# Shaping a nanobody against a RelE/ParE family toxin

An arginine stands among nonpolar side chains on one helix of the target, a type II toxin-antitoxin system RelE/ParE family toxin from Acetobacterium wieringae. A nanobody was modelled against this surface. All structures and binding effects here were computed, not measured, and may be mistaken.

Target: MYKIEFYCDQNGKEPVLQYLEELACKNDKDSRIKLNKIRDYMKILKEHGTRAGEPYVKHIEGEIWELRPLRDRILFVGWDGNRFIWSYVKI

Starting nanobody: QVQLQESGGGLVQAGGSLRLSCAASGRTSKILSMGWFRQAPGTEREFVAAINVFFELEYYADSVKGRFTISIDKAKNTVYLQMNSLKPEDTAVYYCAASSKLGRGGSYDYWGQGTQVTVSS

Predicted complex (target, then binder):
């Protein structure tokens, strides 16, 4: 299995984790569905890495990949030679 | 409220292994991460390992990486710490902690009473 981590900037901020916590704090079905979809994509990345291919993971540039588990959000991951770092959420 | 009960501590020889358990009860649906901390006499409590419940991502202090493994049984609301290749420096009271946050750092809202681990040379 591949290792996964959330990016933490020099000020201690973790943008992906913050987004996931916002979803977890909401008490509605839509947020739970979004969390479940993100978890499913994370499991695929853990088990197969980028070999999972589309529609799960798409190469962008260098060691940067995108995941589109949701219609309204893009998640970015980078490979640092040892683990996948989930670094950014774009609307 | 959430209650945490540790078990599995004890005396072990250096190089030996122990498995700690922490059973969560009460309003466990609000727990998003669980972890282990330890405190030796005369020191501050230090982070050992954590796991987020939903994603099952594991985090370790550098001092225990490769020797300790955290895992979770969601059906039992129980987290485990498998401690291998134990050293005298691992001697401490080990505390289970739980949080309503997903992150590895920061505040933990609930704490157990602790279980003593003693590693003899």
């Amino acid at each position: 299995m591949y290792k996964i981590e959330f990016y933490c900037d020099q000020n201690g901020k973790e943008p992906v984790l913050q987004y996931l916590e916002e979803l977890a704090c909401k008490n509605d079905k839509d947020s739970r569905i979004k969390l479940n979809k993100i978890r499913d994509y994370m499991k695929i990345l853990k088990e197969h890495g980028t070999r999972a291919g589309e529609p799960y993971v798409k190469h962008i540039e260098g060691e940067i990949w995108e995941l589109r588990p949701l219609r309204d959000r893009i998640l970015f991951v980078g490979w640092d030679g040892n683990r996948f770092i989930w670094s950014y959420v774009k609307i | 409220q959430v209650q945490l009960q540790e078990s599995g501590g004890g005396l072990v020889q250096a190089g030996g292994s122990l498995r700690l358990s922490c059973a969560a009860s009460g309003r466990t649906s609000k727990i998003l991460s669980m972890g282990w901390f330890r405190q030796a006499p005369g020191t501050e409590r230090e982070f050992v390992a954590a796991i987020n419940v939903f994603f099952e991502l594991e985090y370790y202090a550098d001092s225990v990486k490769g020797r300790f493994t955290i895992s979770i049984d969601k059906a039992k609301n129980t987290v485990y710490l498998q401690m291998n290749s134990l050293k005298p420096e691992d001697t401490a009271v080990y505390y289970c902690a739980a949080s309503s946050k997903l992150g590895r750092g920061g505040s933990y809202d609930y704490w157990g009473q602790g279980t003593q681990v003693t590693v003899s040379s």

Numbering is sequential along each chain, without an antibody scheme. Initially, the binder's CDR2 lay against target helix and strand residues, including that arginine, R39, while CDR3 reached target L17, L20 and E21. Each mutant was compared with its parent, the best design so far.

## 1. N52R, Y59F and R104V

In the binder's CDR2, N52 had no steady contact and Y59 grazed target E5 and F6, while R104 in CDR3 formed a salt bridge with E5. The modelled interface deteriorated. No reliable pose emerged. Valine cannot form that bridge, but any of the substitutions could have been responsible.

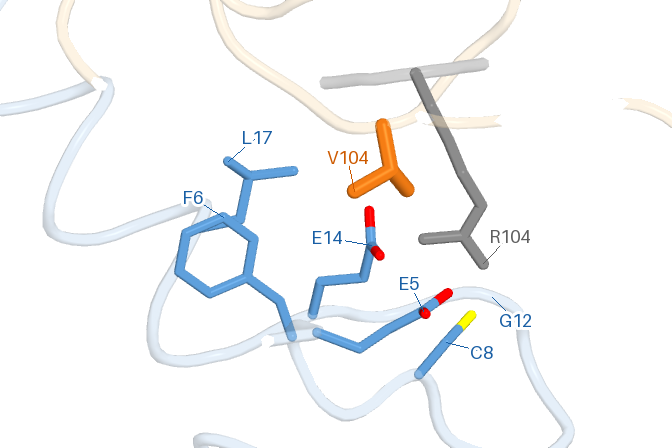
R104V laid onto the parent's pose near target E5 and E14, with the old side chain gray, the new one orange and target residues blue. Throughout, dashed lines are the polar contacts of just the one model drawn; only those that persist from model to model count as bonds in the text.

## 2. L57I, Y59R and G103A

Binder L57 in CDR2 rested on target I4, F6, M42 and K46, whereas Y59 only brushed E5 and F6, and G103 in CDR3 brushed L17 and E21. The mutant came out behind in the prediction. Its placement was uncertain, leaving no contacts to explain why.

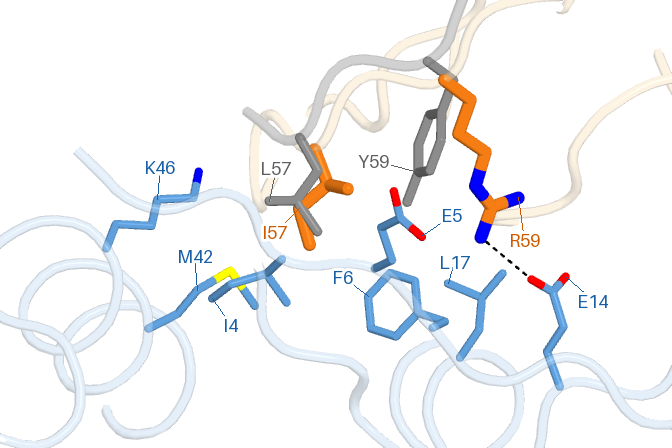
L57I and Y59R with target I4, F6 and M42.

## 3. L57V, L102M and G103R

Binder L57 and G103 sat as before, and L102 in CDR3 lay against target L17, L20 and E21, with a backbone hydrogen bond to E21. The modelled interface improved, and this mutant became the parent.

V57 kept all its neighbours except K46, which gained a backbone hydrogen bond with binder F55. M102 retained the packing without the hydrogen bond. R103 touched target E14 and formed a salt bridge with E21. A positive charge plausibly suited these glutamates, although its contribution was not isolated.

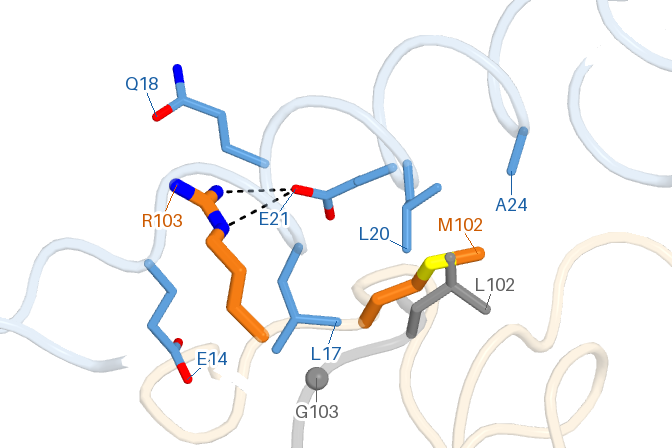
L102M and G103R with target E14, L17, L20 and E21.

## 4. E56Y, Y59S and R103Q

In CDR2, binder E56 skimmed target K46 and Y59 skimmed F6 and L17, while R103 touched E14 and paired with E21. This mutant was far inferior by the score and could not be placed reliably. Neutral glutamine forfeits the charge pairing, which may have been part of the cost.

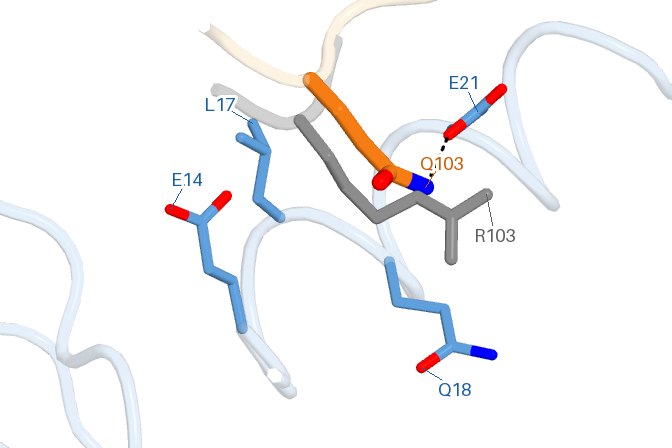
R103Q with target E14 and E21.

## 5. F55Y

Binder F55 in CDR2 nestled among target L20, L35, I38, R39 and M42, its backbone bonded to K46. With tyrosine, the modelled interface deteriorated and the pose became uncertain. Only a hydroxyl had been added, suggesting that this largely nonpolar pocket lacked room or a polar partner for it.

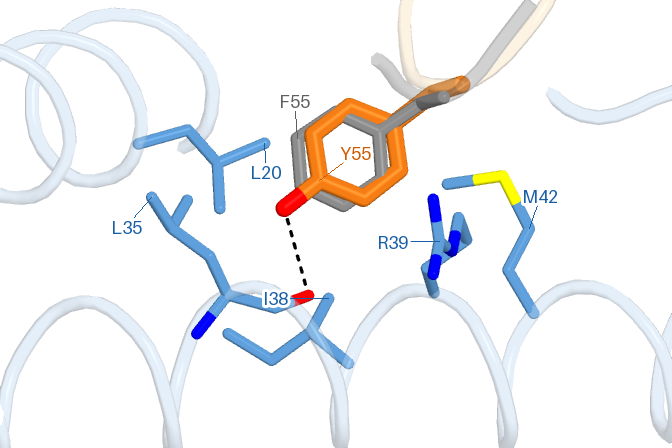
F55Y with target L20, I38 and M42.

## 6. F54R and F55E

Binder F54 in CDR2 lay across target L35, N36 and R39, beside the pocket holding F55. The double mutant fell behind in the prediction, with no dependable pose. Arginine might have been repelled by R39, and glutamate would be costly to bury, but these effects were not separated.

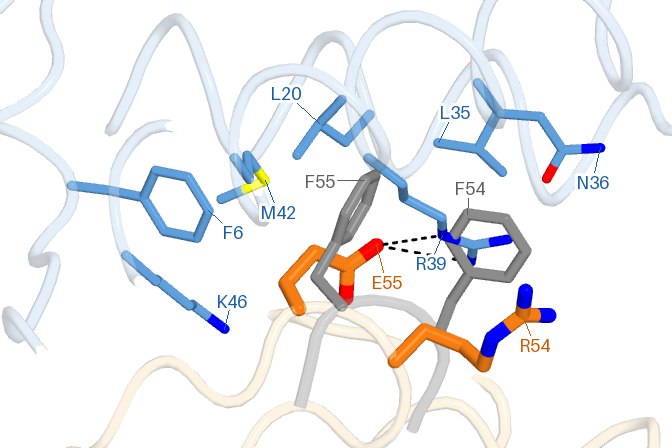
F54R and F55E with target L35, R39 and M42.

## 7. F55K and Y59D

Binder F55 occupied its pocket, and Y59 lightly touched target F6 and L17. The modelled interface deteriorated sharply, and no convincing pose remained. A lysine among nonpolar residues and near R39 was a likely liability, though the aspartate may also have mattered.

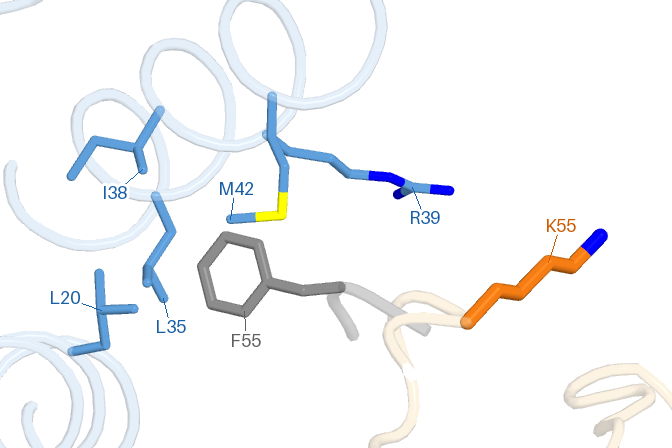
F55K laid onto the parent's pose, with target L20, I38, R39 and M42.

## 8. L32M, F55M and V57I

Binder L32 in CDR1 touched target A24, F55 filled the pocket, and V57 met I4, F6 and M42. By the score, the mutant was inferior.

M32 and I57 kept the same partners, but M55 lacked the L35 contact and the K46 hydrogen bond. Binder F54 lost its packing on N36 and R39, and the salt bridge to E21 passed from binder R103 to K101. Flexible methionine may have supported the neighbouring ring less well, though the other substitutions cloud that inference.

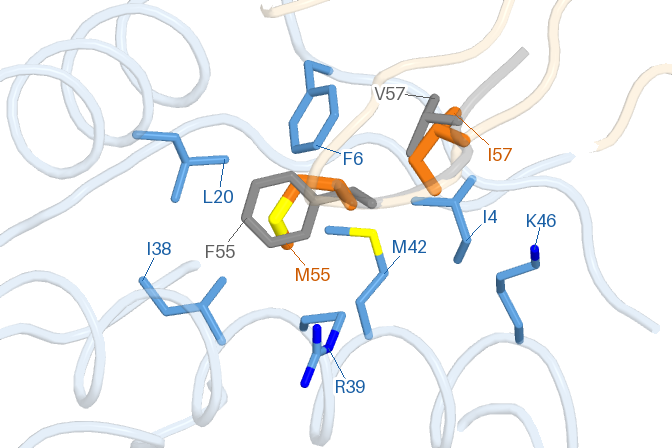
F55M and V57I with target F6, I38, R39 and M42.

## 9. F54G and Y59H

Binder F54 covered target L35, N36 and R39, while Y59 lay at the edge of F6 and L17. The prediction put this mutant behind and gave no trustworthy pose. Glycine removed the ring and probably loosened the loop, but histidine's share was unknown.

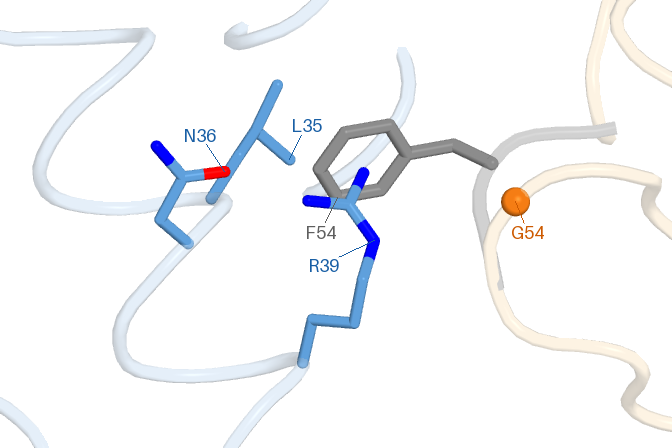
F54G with target L35, N36 and R39.

## 10. V57W and M102A

Binder V57 fitted against target I4, F6 and M42, and M102 against L17, L20 and E21. The mutant came out far behind in the prediction, its position unresolved. Tryptophan may have crowded one nonpolar patch while alanine left the other uncovered.

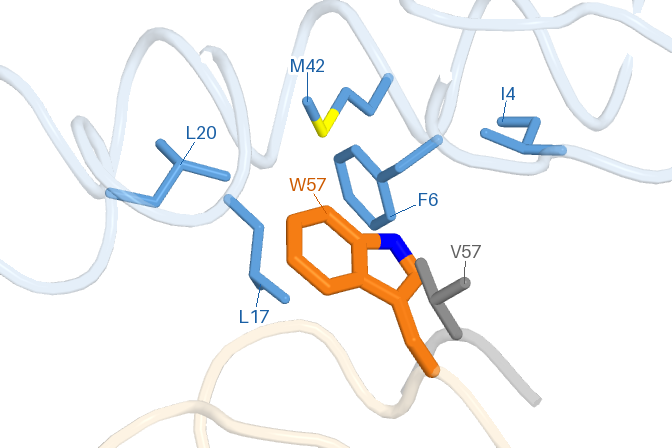
V57W with target I4, F6 and M42.

## 11. F55I, Y59S and S100K

Binder F55 sat in its pocket, Y59 grazed target F6 and L17, and S100 in CDR3 grazed E21. The modelled interface deteriorated, without a settled pose. Branched isoleucine may have fitted less well than a flat ring, although it was not tested alone.

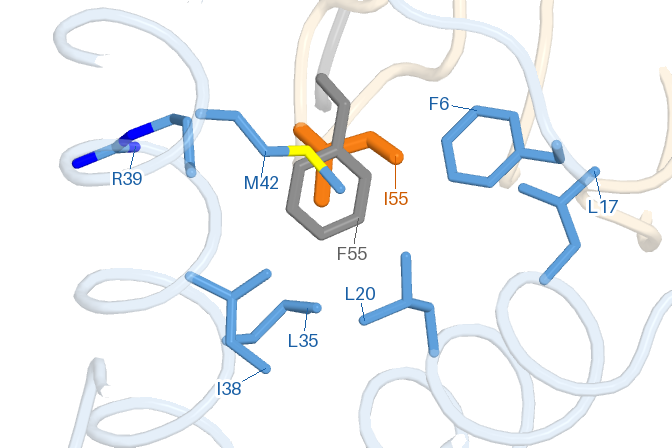
F55I with target L20, I38 and M42.

## 12. N52L and K101H

Binder N52 still had no steady partner, and K101 in CDR3 leaned on target E21. This mutant was far superior by the score and became the parent.

L52 now packed against target F6, and H101 added a hydrogen bond to its contact with E21. Binder E56 gained a backbone hydrogen bond with K46, while R103 lost its salt bridge. The new nonpolar contact and the histidine's bond could both have helped.

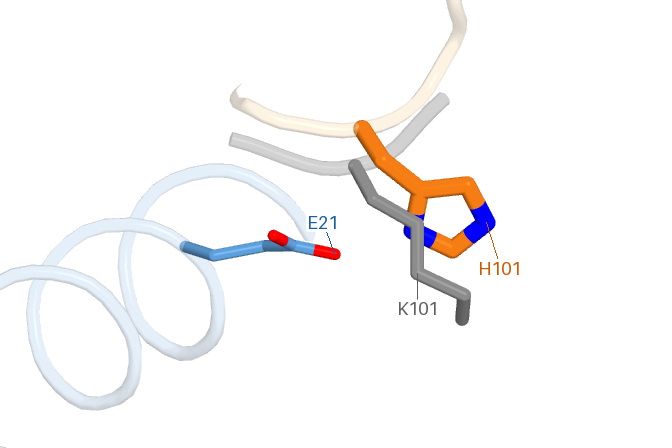
K101H with target E21.

## 13. F54W, F55K and S100A

Binder F54 and F55 flanked target R39, and S100 made slight contact with E21. The modelled interface deteriorated greatly, yielding no credible pose. Lysine in the pocket was again a suspect, so tryptophan and alanine could not be judged individually.

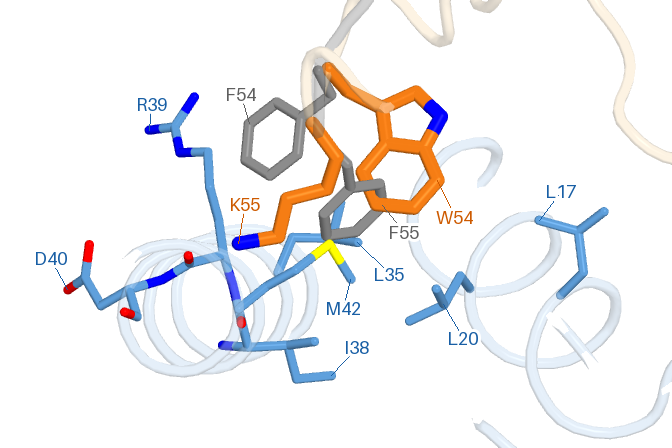
F54W and F55K laid onto the parent's pose, with target L35, R39 and M42.

## 14. F54L

Binder F54 spanned target L35, N36 and R39. Leucine left the mutant far behind in the prediction. It only brushed L35 and R39 and no longer met N36. Nonpolar character was apparently insufficient, perhaps because an aromatic face can lie along an arginine and attract its positive charge.

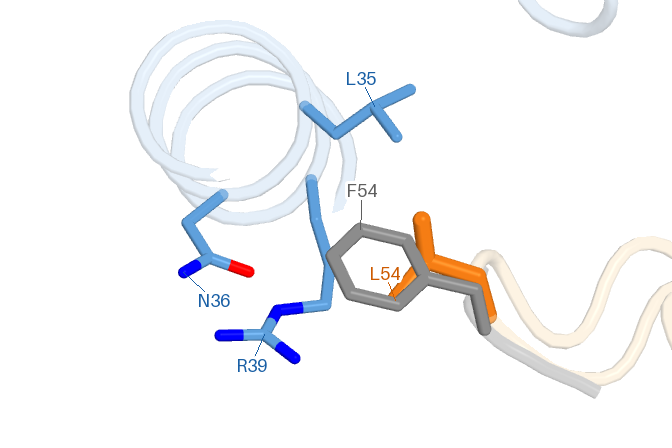
F54L with target L35, N36 and R39.

## 15. L52M

Binder L52 rested against target F6. The modelled interface was essentially unchanged, and the parent was retained. Methionine reached L17 as well as F6, yet the extra contact brought no clear benefit. Either nonpolar side chain seemed adequate.

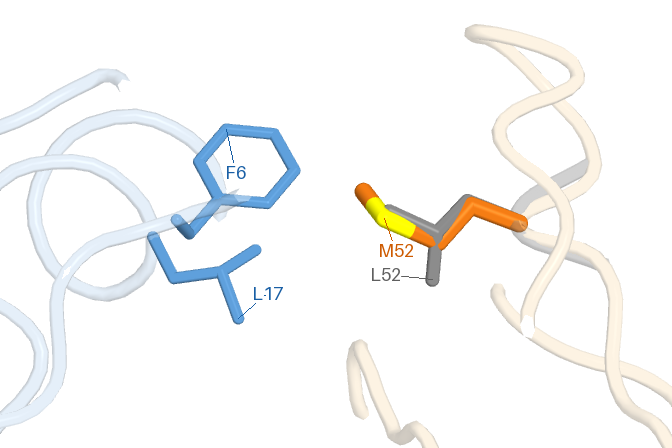
L52M with target F6 and L17.

## 16. F54A

Here the binder ring lying on target L35, N36 and R39 was cut back to a methyl group. The result was far inferior by the score. A54 kept only a faint contact with R39, supporting the inference that this surface needed a broad side chain.

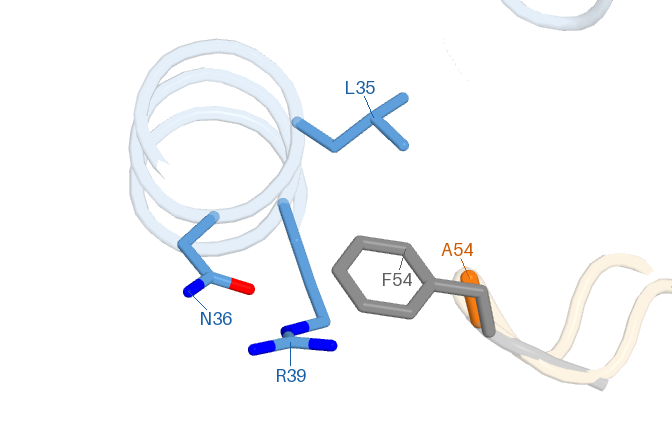
F54A with target L35, N36 and R39.

## 17. Y59R

Binder Y59 made only glancing contact with target F6. The modelled interface improved, and the substitution was kept.

R59 had no steady partner, but binder R103 gained packing on target L17 and Q18 and a backbone hydrogen bond with E21. The benefit may have been indirect, since the contacts at position 59 did not explain it. The same substitution had appeared in mutant 2, so a combination's outcome need not reflect each member.

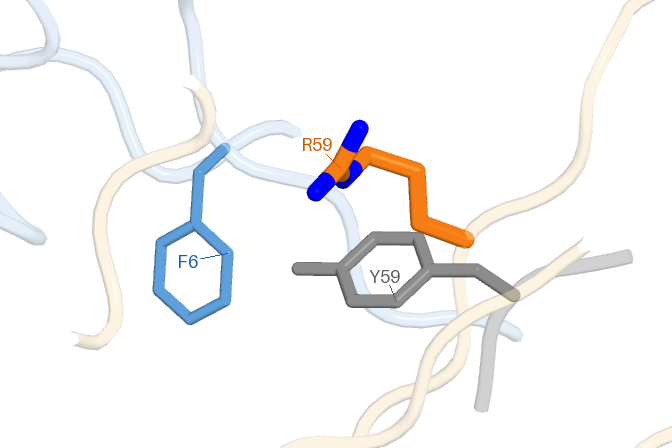
Y59R with target F6.

## The resulting design

Mutant 17 was the best overall, carrying N52L, L57V, Y59R, K101H, L102M and G103R. Its interface was confidently modelled and far superior to the start by the score.

Final nanobody: QVQLQESGGGLVQAGGSLRLSCAASGRTSKILSMGWFRQAPGTEREFVAAILVFFEVERYADSVKGRFTISIDKAKNTVYLQMNSLKPEDTAVYYCAASSHMRRGGSYDYWGQGTQVTVSS

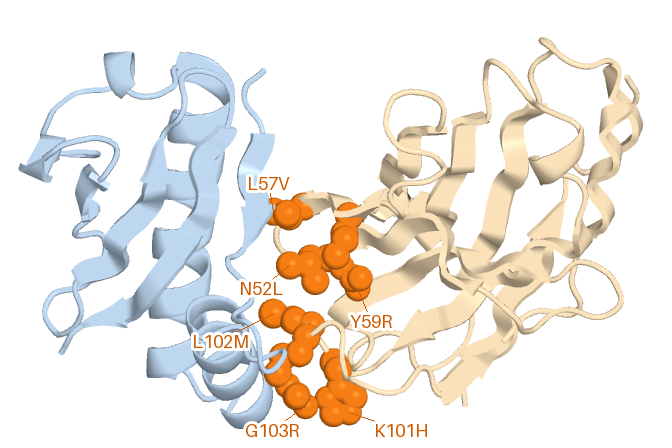
The final complex, with the target pale blue, the binder pale orange and side chains that differ from the start as orange spheres.

## What the target wants

The predictions favored phenylalanine at binder positions 54 and 55, one across target L35, N36 and R39, the other in the pocket lined by L20, I38 and M42. Around these rings, they favored moderately sized nonpolar residues: leucine or methionine at 52 against target F6, valine at 57 against I4 and F6, and methionine at 102 against L17 and L20.

The target's glutamates were matched by hydrogen bonds and positive charge from CDR3. In the final model, binder H101 hydrogen-bonded to E21, R103 again formed a salt bridge with E21, and R104 formed one with E14. Arginine was also preferred to tyrosine at 59, despite lacking a steady contact.

The clearest things to avoid were a smaller side chain at 54 and an added hydroxyl at 55. On weaker evidence from combined substitutions, the predictions also disfavored charge at 55, great bulk at 57, a very small residue at 102, and loss of arginine at 103 or 104.